Reshaping a nanobody against a DUF1819 family protein

The surface this nanobody covers is mostly helical, with a few adjoining loops, and it mixes aromatic and aliphatic side chains with acidic and basic ones. It belongs to a DUF1819 family protein from Flavobacteriaceae.

Target sequence: MIAEKKYNFSFTAASLRTREFVLVAKHLFENSVEDVESALGNGKKATGRRYFKEMYKWIDTLTKGQIKALLEGSYKVQNEITFIAACKHFHFIRDFIIEVVREKYLVYDYEITDGDYISFFRRKAEYHPEMNKLTEVTQKKVKQVTFKILEQAGLINNVRSKMIQPQIIESETRKAILADNAELFKIFLLSDFDIENLKA

Starting nanobody: QVQLVESGGGLVQAGGTLKLSCAASGSDDVIVAMAWYRQAPGKQRELVASIIGSTFINYADSVKGRFTISKDNAENTLYLRMNSLKPEDTAVYYCKATAHFDSRFYDYWGQGTQVTVSS

This is the structural model for those sequences.
């Protein structure tokens, strides 16, 4: 777990945009998408430019194997790779999943409460002084984006009830994680025991 | 508009080392790829090494194990460390950057830096 780096809270995209993320990857690696910025911004090119810049940063976190899975995989594989990229880029979200969602899941505590989030936020703020400079508006957006990404990744059923869901990872995604860093399995809520078994 | 400034070329003995630099500047465009090319007298310009983003590196077979490409993302500066230089590495080395703007890719070239390897 990488706990000491400064957190990035610069959200341009407020959610996983898996279909658009795939378009950006195809544009970059296959040159197969005409007018990608218009597609990203739903006809608004300035908006699309901002999304392209952010999604490029997410893509830059991925290994060659993860990019291949993103370009060639099923939608479920593509969504899993997009989720990996989001967690590699937004360490606050990664740490919330690993330290709160996963820990609760592994002891059969399936409901994420507001108290769980507030406690985590306060704990991290002790070691991340940049969090103390966030406005109330930004703090609300950080929470909103965090749970939206969890919902879209299938870690919770929805943003209202926040019930943790069992995880089934596609084989292509498992292979791409193993070639990178097996610790990434923790964002899919796997126990240390399960992770060691996959490495064998 | 992207501007590329190369440096680090020169004369070196066979077996020696040089480090080339290429600084990219000029606009808000996203620099999505950078590369080193070289052109020896009487030959076609050829790819030496390329990098997409920070992680997708390719080398020409003739330089694998001897040359290392790297990029400083904060400064948009591309490097080529050339070890175990051979006379056949003598060429003008060109930096290329590929920028993305308005859903299109634009290639920009530096003016080149001479590398001469004596035996």
């Amino acid at each position: 777990m990488i706990a000491e780096k400064k957190y990035n809270f610069s959200f341009t995209a407020a959610s996983l945009r898996t279909r658009e993320f795939v378009l950006v990857a195809k544009h970059l690696f296959e040159n197969s998408v005409e007018d990608v910025e218009s597609a990203l911004g739903n006809g608004k090119k300035a908006t699309g430019r901002r999304y392209f810049k952010e999604m490029y940063k997410w893509i830059d976190t991925l290994t060659k194997g993860q990019i291949k899975a993103l370009l060639e995989g099923s939608y479920k594989v593509q969504n899993e790779i997009t989720f990996i990229a989001a967690c590699k880029h937004f360490h606050f979200i990664r740490d919330f999943i690993i330290e709160v969602v996963r820990e609760k899941y592994l002891v059969y505590d399936y409901e994420i409460t507001d108290g769980d989030y507030i406690s985590f936020f306060r704990r991290k703020a002790e070691y991340h002084p940049e969090m103390n400079k966030l406005t109330e508006v930004t703090q609300k957006k950080v929470k909103q984006v965090t749970f939206k990404i969890l919902e879209q990744a299938g870690l919770i059923n929805n943003v209202r009830s926040k019930m943790i869901q069992p995880q089934i990872i596609e084989s292509e995604t498992r292979k791409a994680i193993l070639a990178d860093n097996a610790e990434l399995f923790k964002i899919f809520l796997l126990s240390d025991f399960d992770i060691e078994n996959l490495k064998a | 508009q992207v501007q590329l400034v190369e440096s680090g070329g020169g004369l070196v003995q066979a077996g020696g080392t040089l480090k080339l630099s290429c600084a990219a500047s000029g606009s808000d465009d996203v620099i999505v790829a950078m590369a080193w090319y070289r052109q020896a007298p009487g030959k076609q310009r050829e790819l030496v090494a390329s990098i997409i983003g920070s992680t997708f590196i390719n080398y020409a077979d003739s330089v694998k194990g001897r040359f290392t490409i790297s990029k400083d993302n904060a400064e948009n500066t591309l490097y080529l460390r050339m070890n175990s230089l051979k006379p056949e590495d003598t060429a003008v080395y060109y930096c290329k950057a590929t920028a993305h703007f308005d859903s299109r890719f634009y290639d920009y070239w530096g003016q080149g830096t001479q590398v001469t390897v004596s035996s």

Numbering runs sequentially along each chain, without an antibody scheme. Each effect reflects how a model rates the interface, so structures and outcomes alike are computed, not measured.

At the start, the binder's CDR1 loop lies against target Leu28, Phe52, Lys53 and Tyr56. CDR2 reaches target Phe29, Asp60 and Lys64, while CDR3 meets the region around target His27, Glu37 and Lys45. Each candidate makes substitutions in the template, the best nanobody so far, and is compared with it.

What happens when F56I and F105E replace two of the binder's aromatic rings?

Result: The candidate ranks far lower. In the template, binder Phe56 rests on target Phe29, Thr63, Lys64 and Ile67, and binder Phe105 on target His27, Leu28 and Asn31. Lost ring packing may be the cost, but the candidate cannot be placed reliably and the two effects are entangled.

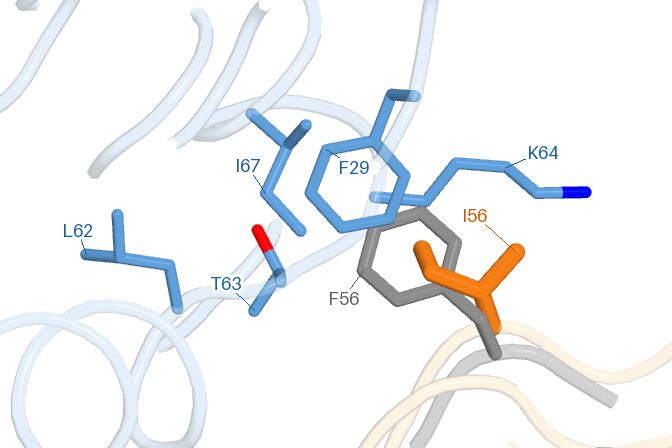
F56I near target Phe29 and Ile67, with the old side chain gray, the new one orange and target residues blue. Each close-up shows one of several predicted models, with close polar atoms joined by dashes; the discussion ignores those that don't recur across predictions.

Suppose position 56 stays aromatic, with F56Y, and S103E comes with it?

Result: This pair also ranks far lower, and its binding geometry is uncertain. Binder Ser103 hydrogen bonds to target Asp35 and the backbone of Val36 and Glu37. A longer, negative glutamate plausibly suits that acidic spot poorly, though the tyrosine's added hydroxyl could contribute.

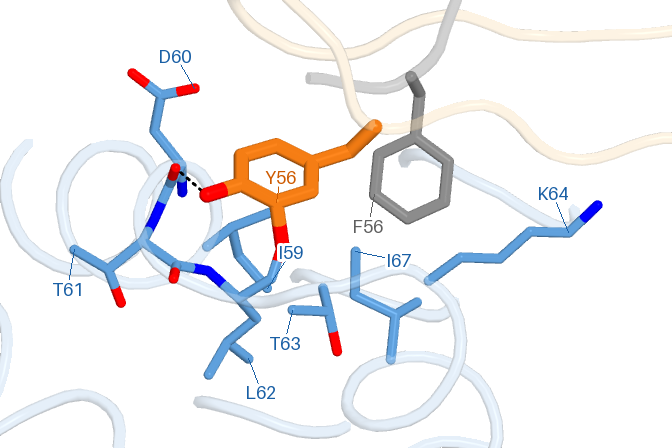
F56Y beside target Asp60, Thr63, Lys64 and Ile67.

How does CDR2 respond to the larger side chains of G53Y and S54H?

Result: The ranking is about level. Binder Tyr53 trades glycine's backbone hydrogen bond to target Tyr56 for one to the Leu28 backbone, and lies against target Leu28, Phe29 and Tyr56. Binder His54, like the serine, bonds to target Asp60. Binder Val32 and Ile52 lose packing, which may cancel the gains, and the template stays.

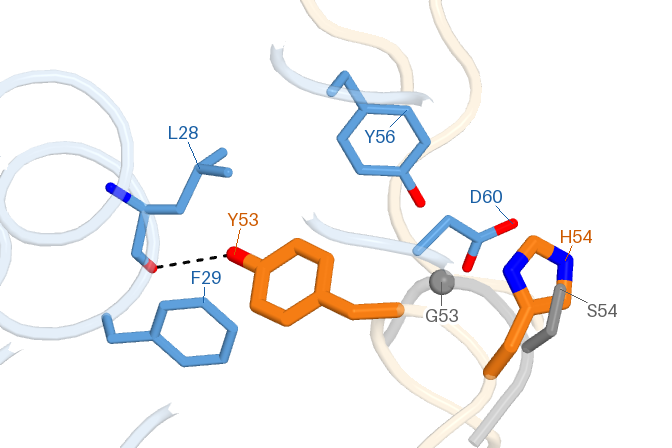
G53Y and S54H with target Leu28, Phe29, Tyr56 and Asp60.

What about V30Y in CDR1 together with D102H in CDR3?

Result: It ranks much lower, with no dependable placement. Binder Val30 nestles against target Phe52, Lys53 and Tyr56, where tyrosine may fit badly. Replacing binder Asp102 removes a like charge near target Glu37, but also gives up a salt bridge to target Lys45. Either substitution could be responsible.

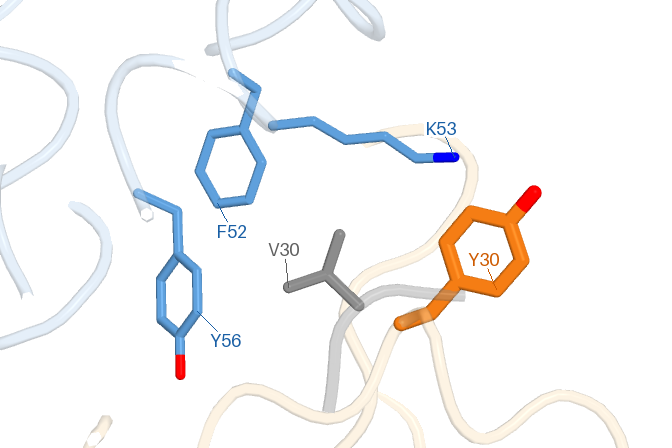
V30Y among target Phe52, Lys53 and Tyr56.

With target Lys53 nearby, what does V30D do alone?

Result: The candidate ranks lower, and the model cannot settle where it sits. The binder's valine touches the rings of target Phe52 and Tyr56 as well as the lysine, so this spot probably prefers a nonpolar group to a charge that must shed water.

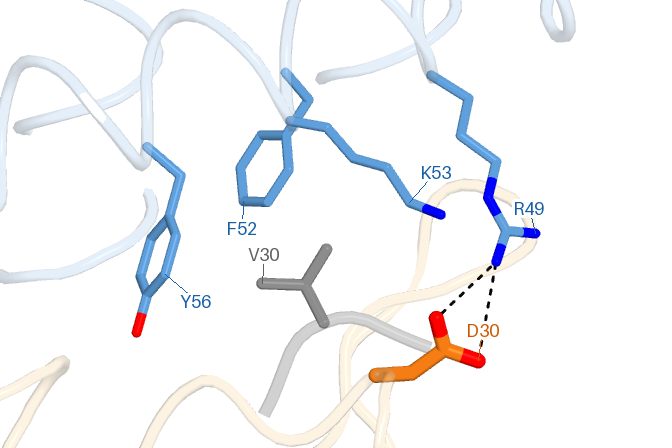
V30D with target Arg49, Phe52, Lys53 and Tyr56.

And if that side chain shrinks, with V30A, alongside D28N?

Result: The pair ranks far lower, without a trustworthy structure. Binder Asp28 only grazes target Lys53, while alanine offers less surface than valine to target Phe52 and Tyr56. A preference for valine's size and character fits all the position 30 variants, although the lost charge at 28 may matter too.

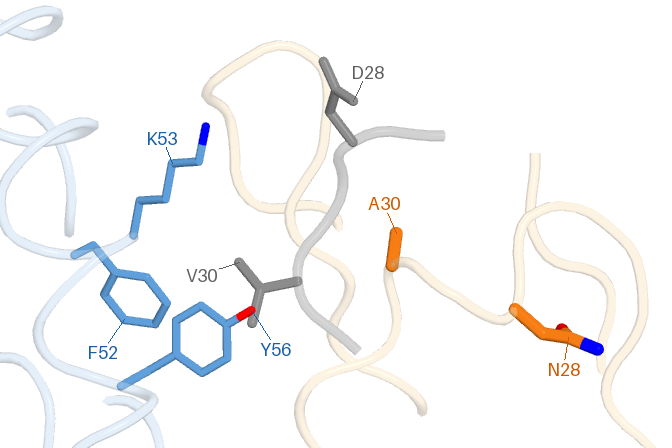
V30A and D28N near target Phe52, Lys53 and Tyr56.

How do the more hydrophobic rings of H100F and S103W fare in CDR3?

Result: They rank lower, and their contacts are uncertain. Binder His100 hydrogen bonds to target His27 and Glu37, which a phenylalanine side chain cannot do. Tryptophan may also crowd the place where binder Ser103 approaches the target backbone.

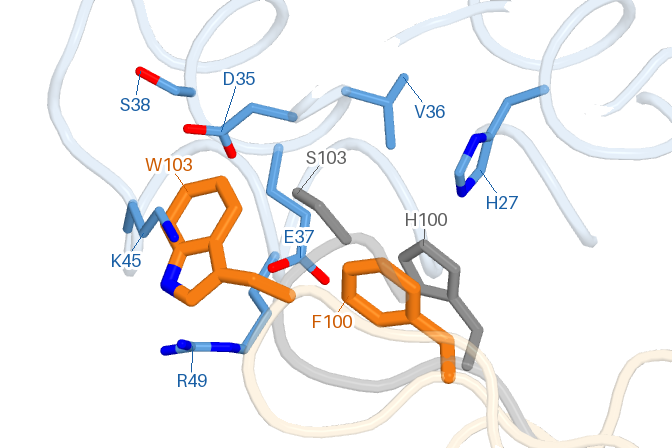
S103W and H100F, overlaid on the template's pose, with target His27, Asp35, Val36 and Glu37.

What if one position grows and another shrinks, as in V32W with S103G?

Result: This candidate ranks far lower and has no reliable docked arrangement. Binder Val32 fits against target Leu28, Phe52 and Tyr56, where tryptophan may be too large. Glycine at 103 removes the hydroxyl that bonds to target Asp35 and could loosen the loop. Neither explanation is isolated.

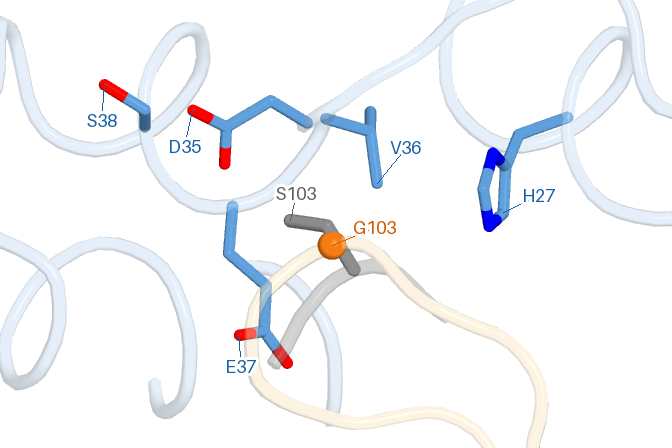
S103G beside target Asp35, Val36 and Glu37.

Where does F105E land when paired with I52G?

Result: It ranks about the same, so the template is kept. Binder position 52 lets go of target Phe29, and position 105 of target His27, Leu28 and Asn31. New hydrogen bonds, from binder Asn73 to target Asp60 and binder Ser103 to target Glu37, may compensate.

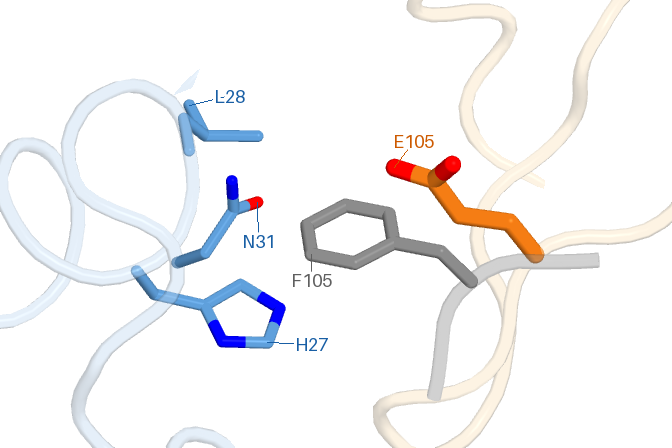
F105E with target His27, Leu28 and Asn31.

Then what should F105E do by itself?

Result: Alone, it ranks far lower, with no convincing placement. A carboxylate replaces the ring that covers target His27 and Leu28, presumably sacrificing useful packing. The contacts do not establish why adding I52G makes the same loss tolerable.

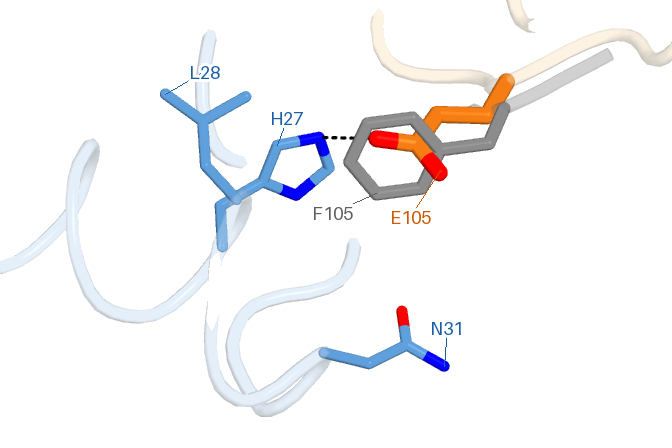
F105E next to target His27, Leu28 and Asn31.

Both I52R and F56L change residues that touch target Phe29. What follows?

Result: The candidate ranks far higher and becomes the template. Binder Arg52 still lies against target Phe29 and adds a hydrogen bond to the Leu28 backbone, while binder Leu56 only brushes Phe29. Arginine's long stem and polar tip may explain the gain, but neither substitution is tested alone. The rise comes even though binder Val32 loses packing and binder Ile57 loses its backbone bond to target Lys64.

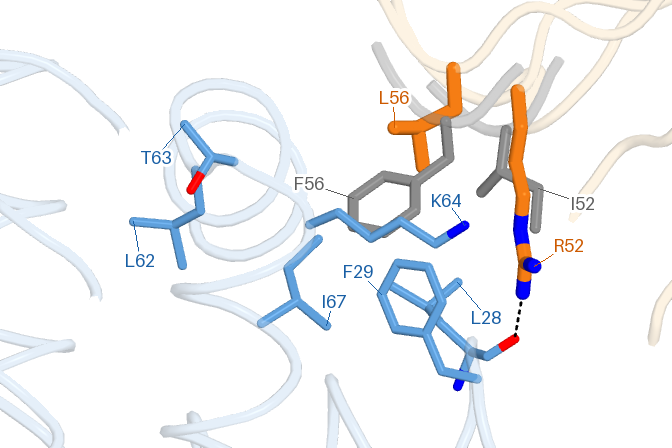
F56L and I52R with target Leu28, Phe29, Lys64 and Ile67.

What comes of adding a methyl with G53A and a hydroxyl with F101Y?

Result: Together they rank higher, and both carry forward. Binder Gly53 has only a glancing contact in the template, whereas Ala53 makes a backbone hydrogen bond to target Tyr56. Binder Tyr101 leans on target Arg49 as phenylalanine does. Binder Thr55 gains a bond to the backbone of target Leu62, and binder Leu56 reaches target Ile67. CDR2 seems better seated, though the credit cannot be divided.

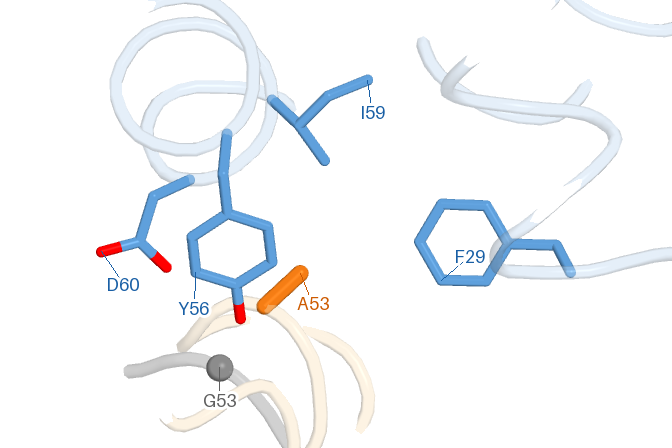
G53A near target Phe29, Tyr56, Ile59 and Asp60.

How does this template take F105A, which introduces no charge?

Result: It ranks far lower. Binder Ala105 makes no lasting contact where phenylalanine covers target His27 and Leu28. This suggests that losing the ring is itself costly, with the I52G pairing remaining an exception.

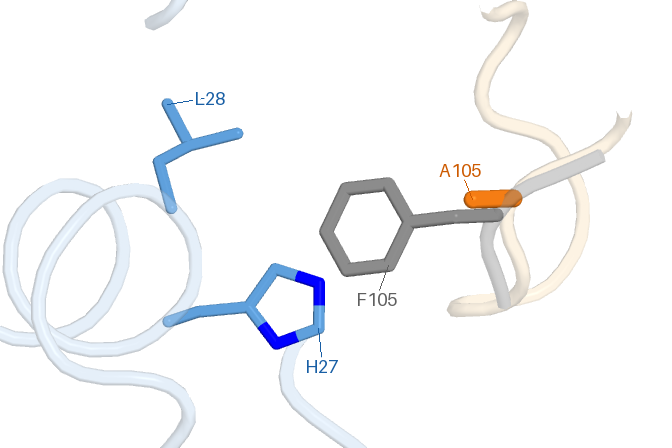
F105A beside target His27 and Leu28.

What happens when R52N and L56M revisit the CDR2 pair?

Result: The candidate ranks lower. Binder Met56 keeps leucine's partners, target Phe29, Lys64 and Ile67, but binder Asn52 loses both the Phe29 packing and the bond to the Leu28 backbone. Shorter reach at 52 is a plausible cause, although methionine arrives with it and neighboring hydrogen bonds also rearrange.

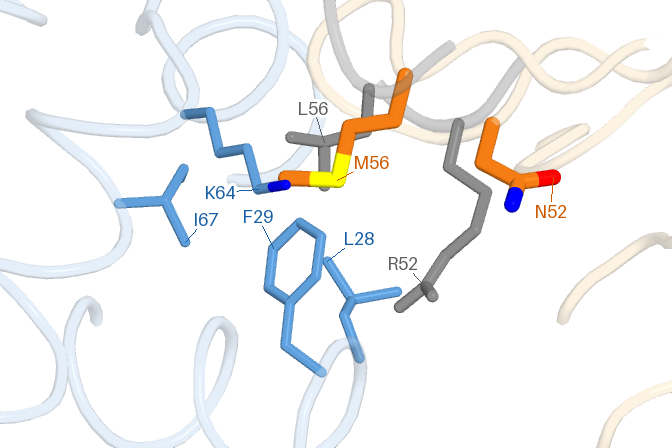
L56M and R52N with target Leu28, Phe29, Lys64 and Ile67.

What does D102Y do between the opposite charges of target Glu37 and Lys45?

Result: It ranks higher and is adopted. Binder Tyr102 gives up the salt bridge to target Lys45, keeps the backbone hydrogen bond to Glu37, and spreads across Glu37, Lys45 and Arg49. Relief of repulsion and added packing probably outweigh the lost ion pair. Nearby, binder His100 gains hydrogen bonds to target Arg49 as binder Tyr101 loses contact with it.

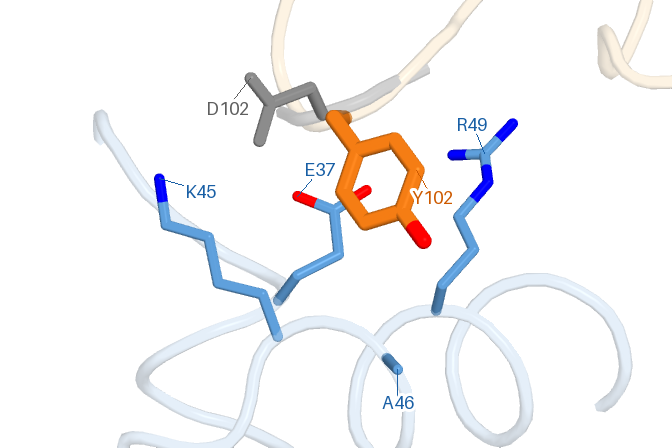
D102Y among target Glu37, Lys45, Ala46 and Arg49.

The best design overall carries I52R, G53A, F56L, F101Y and D102Y. It ranks far higher than the starting nanobody, and its interface is predicted with confidence.

Final nanobody: QVQLVESGGGLVQAGGTLKLSCAASGSDDVIVAMAWYRQAPGKQRELVASIRASTLINYADSVKGRFTISKDNAENTLYLRMNSLKPEDTAVYYCKATAHYYSRFYDYWGQGTQVTVSS

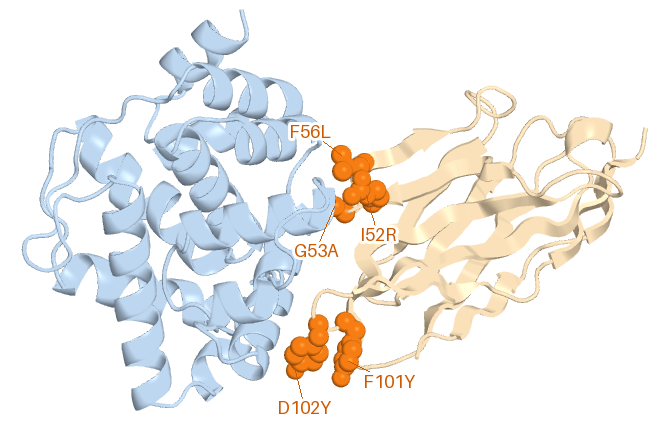
The final complex, with the target pale blue, the binder pale orange and the side chains that differ from the start as orange spheres.

So what does this target want from a binder? Over target Leu28, Phe52 and Tyr56, the predictions favor compact nonpolar side chains, the valines at binder positions 30 and 32, with phenylalanine at 105 covering target His27 and Leu28. In CDR2 they favor a combination: a long hydrogen bond donor, Arg52, across target Phe29, a small Ala53, and an aliphatic Leu56 toward target Ile67. Binder Ser54 and framework Asn73 supply hydrogen bonds to target Asp60.

In CDR3, the predictions favor a hydrogen bonding ring at 100, a neutral tyrosine at 102 between the target's charges, and a small hydroxyl side chain at 103 against the target backbone. They generally disfavor an acid at binder position 30 or 102, or removal of the ring at 105. Added bulk at 30, 32 or 103, phenylalanine at 100 and asparagine in place of Arg52 also look worth avoiding, though that evidence comes only from paired substitutions.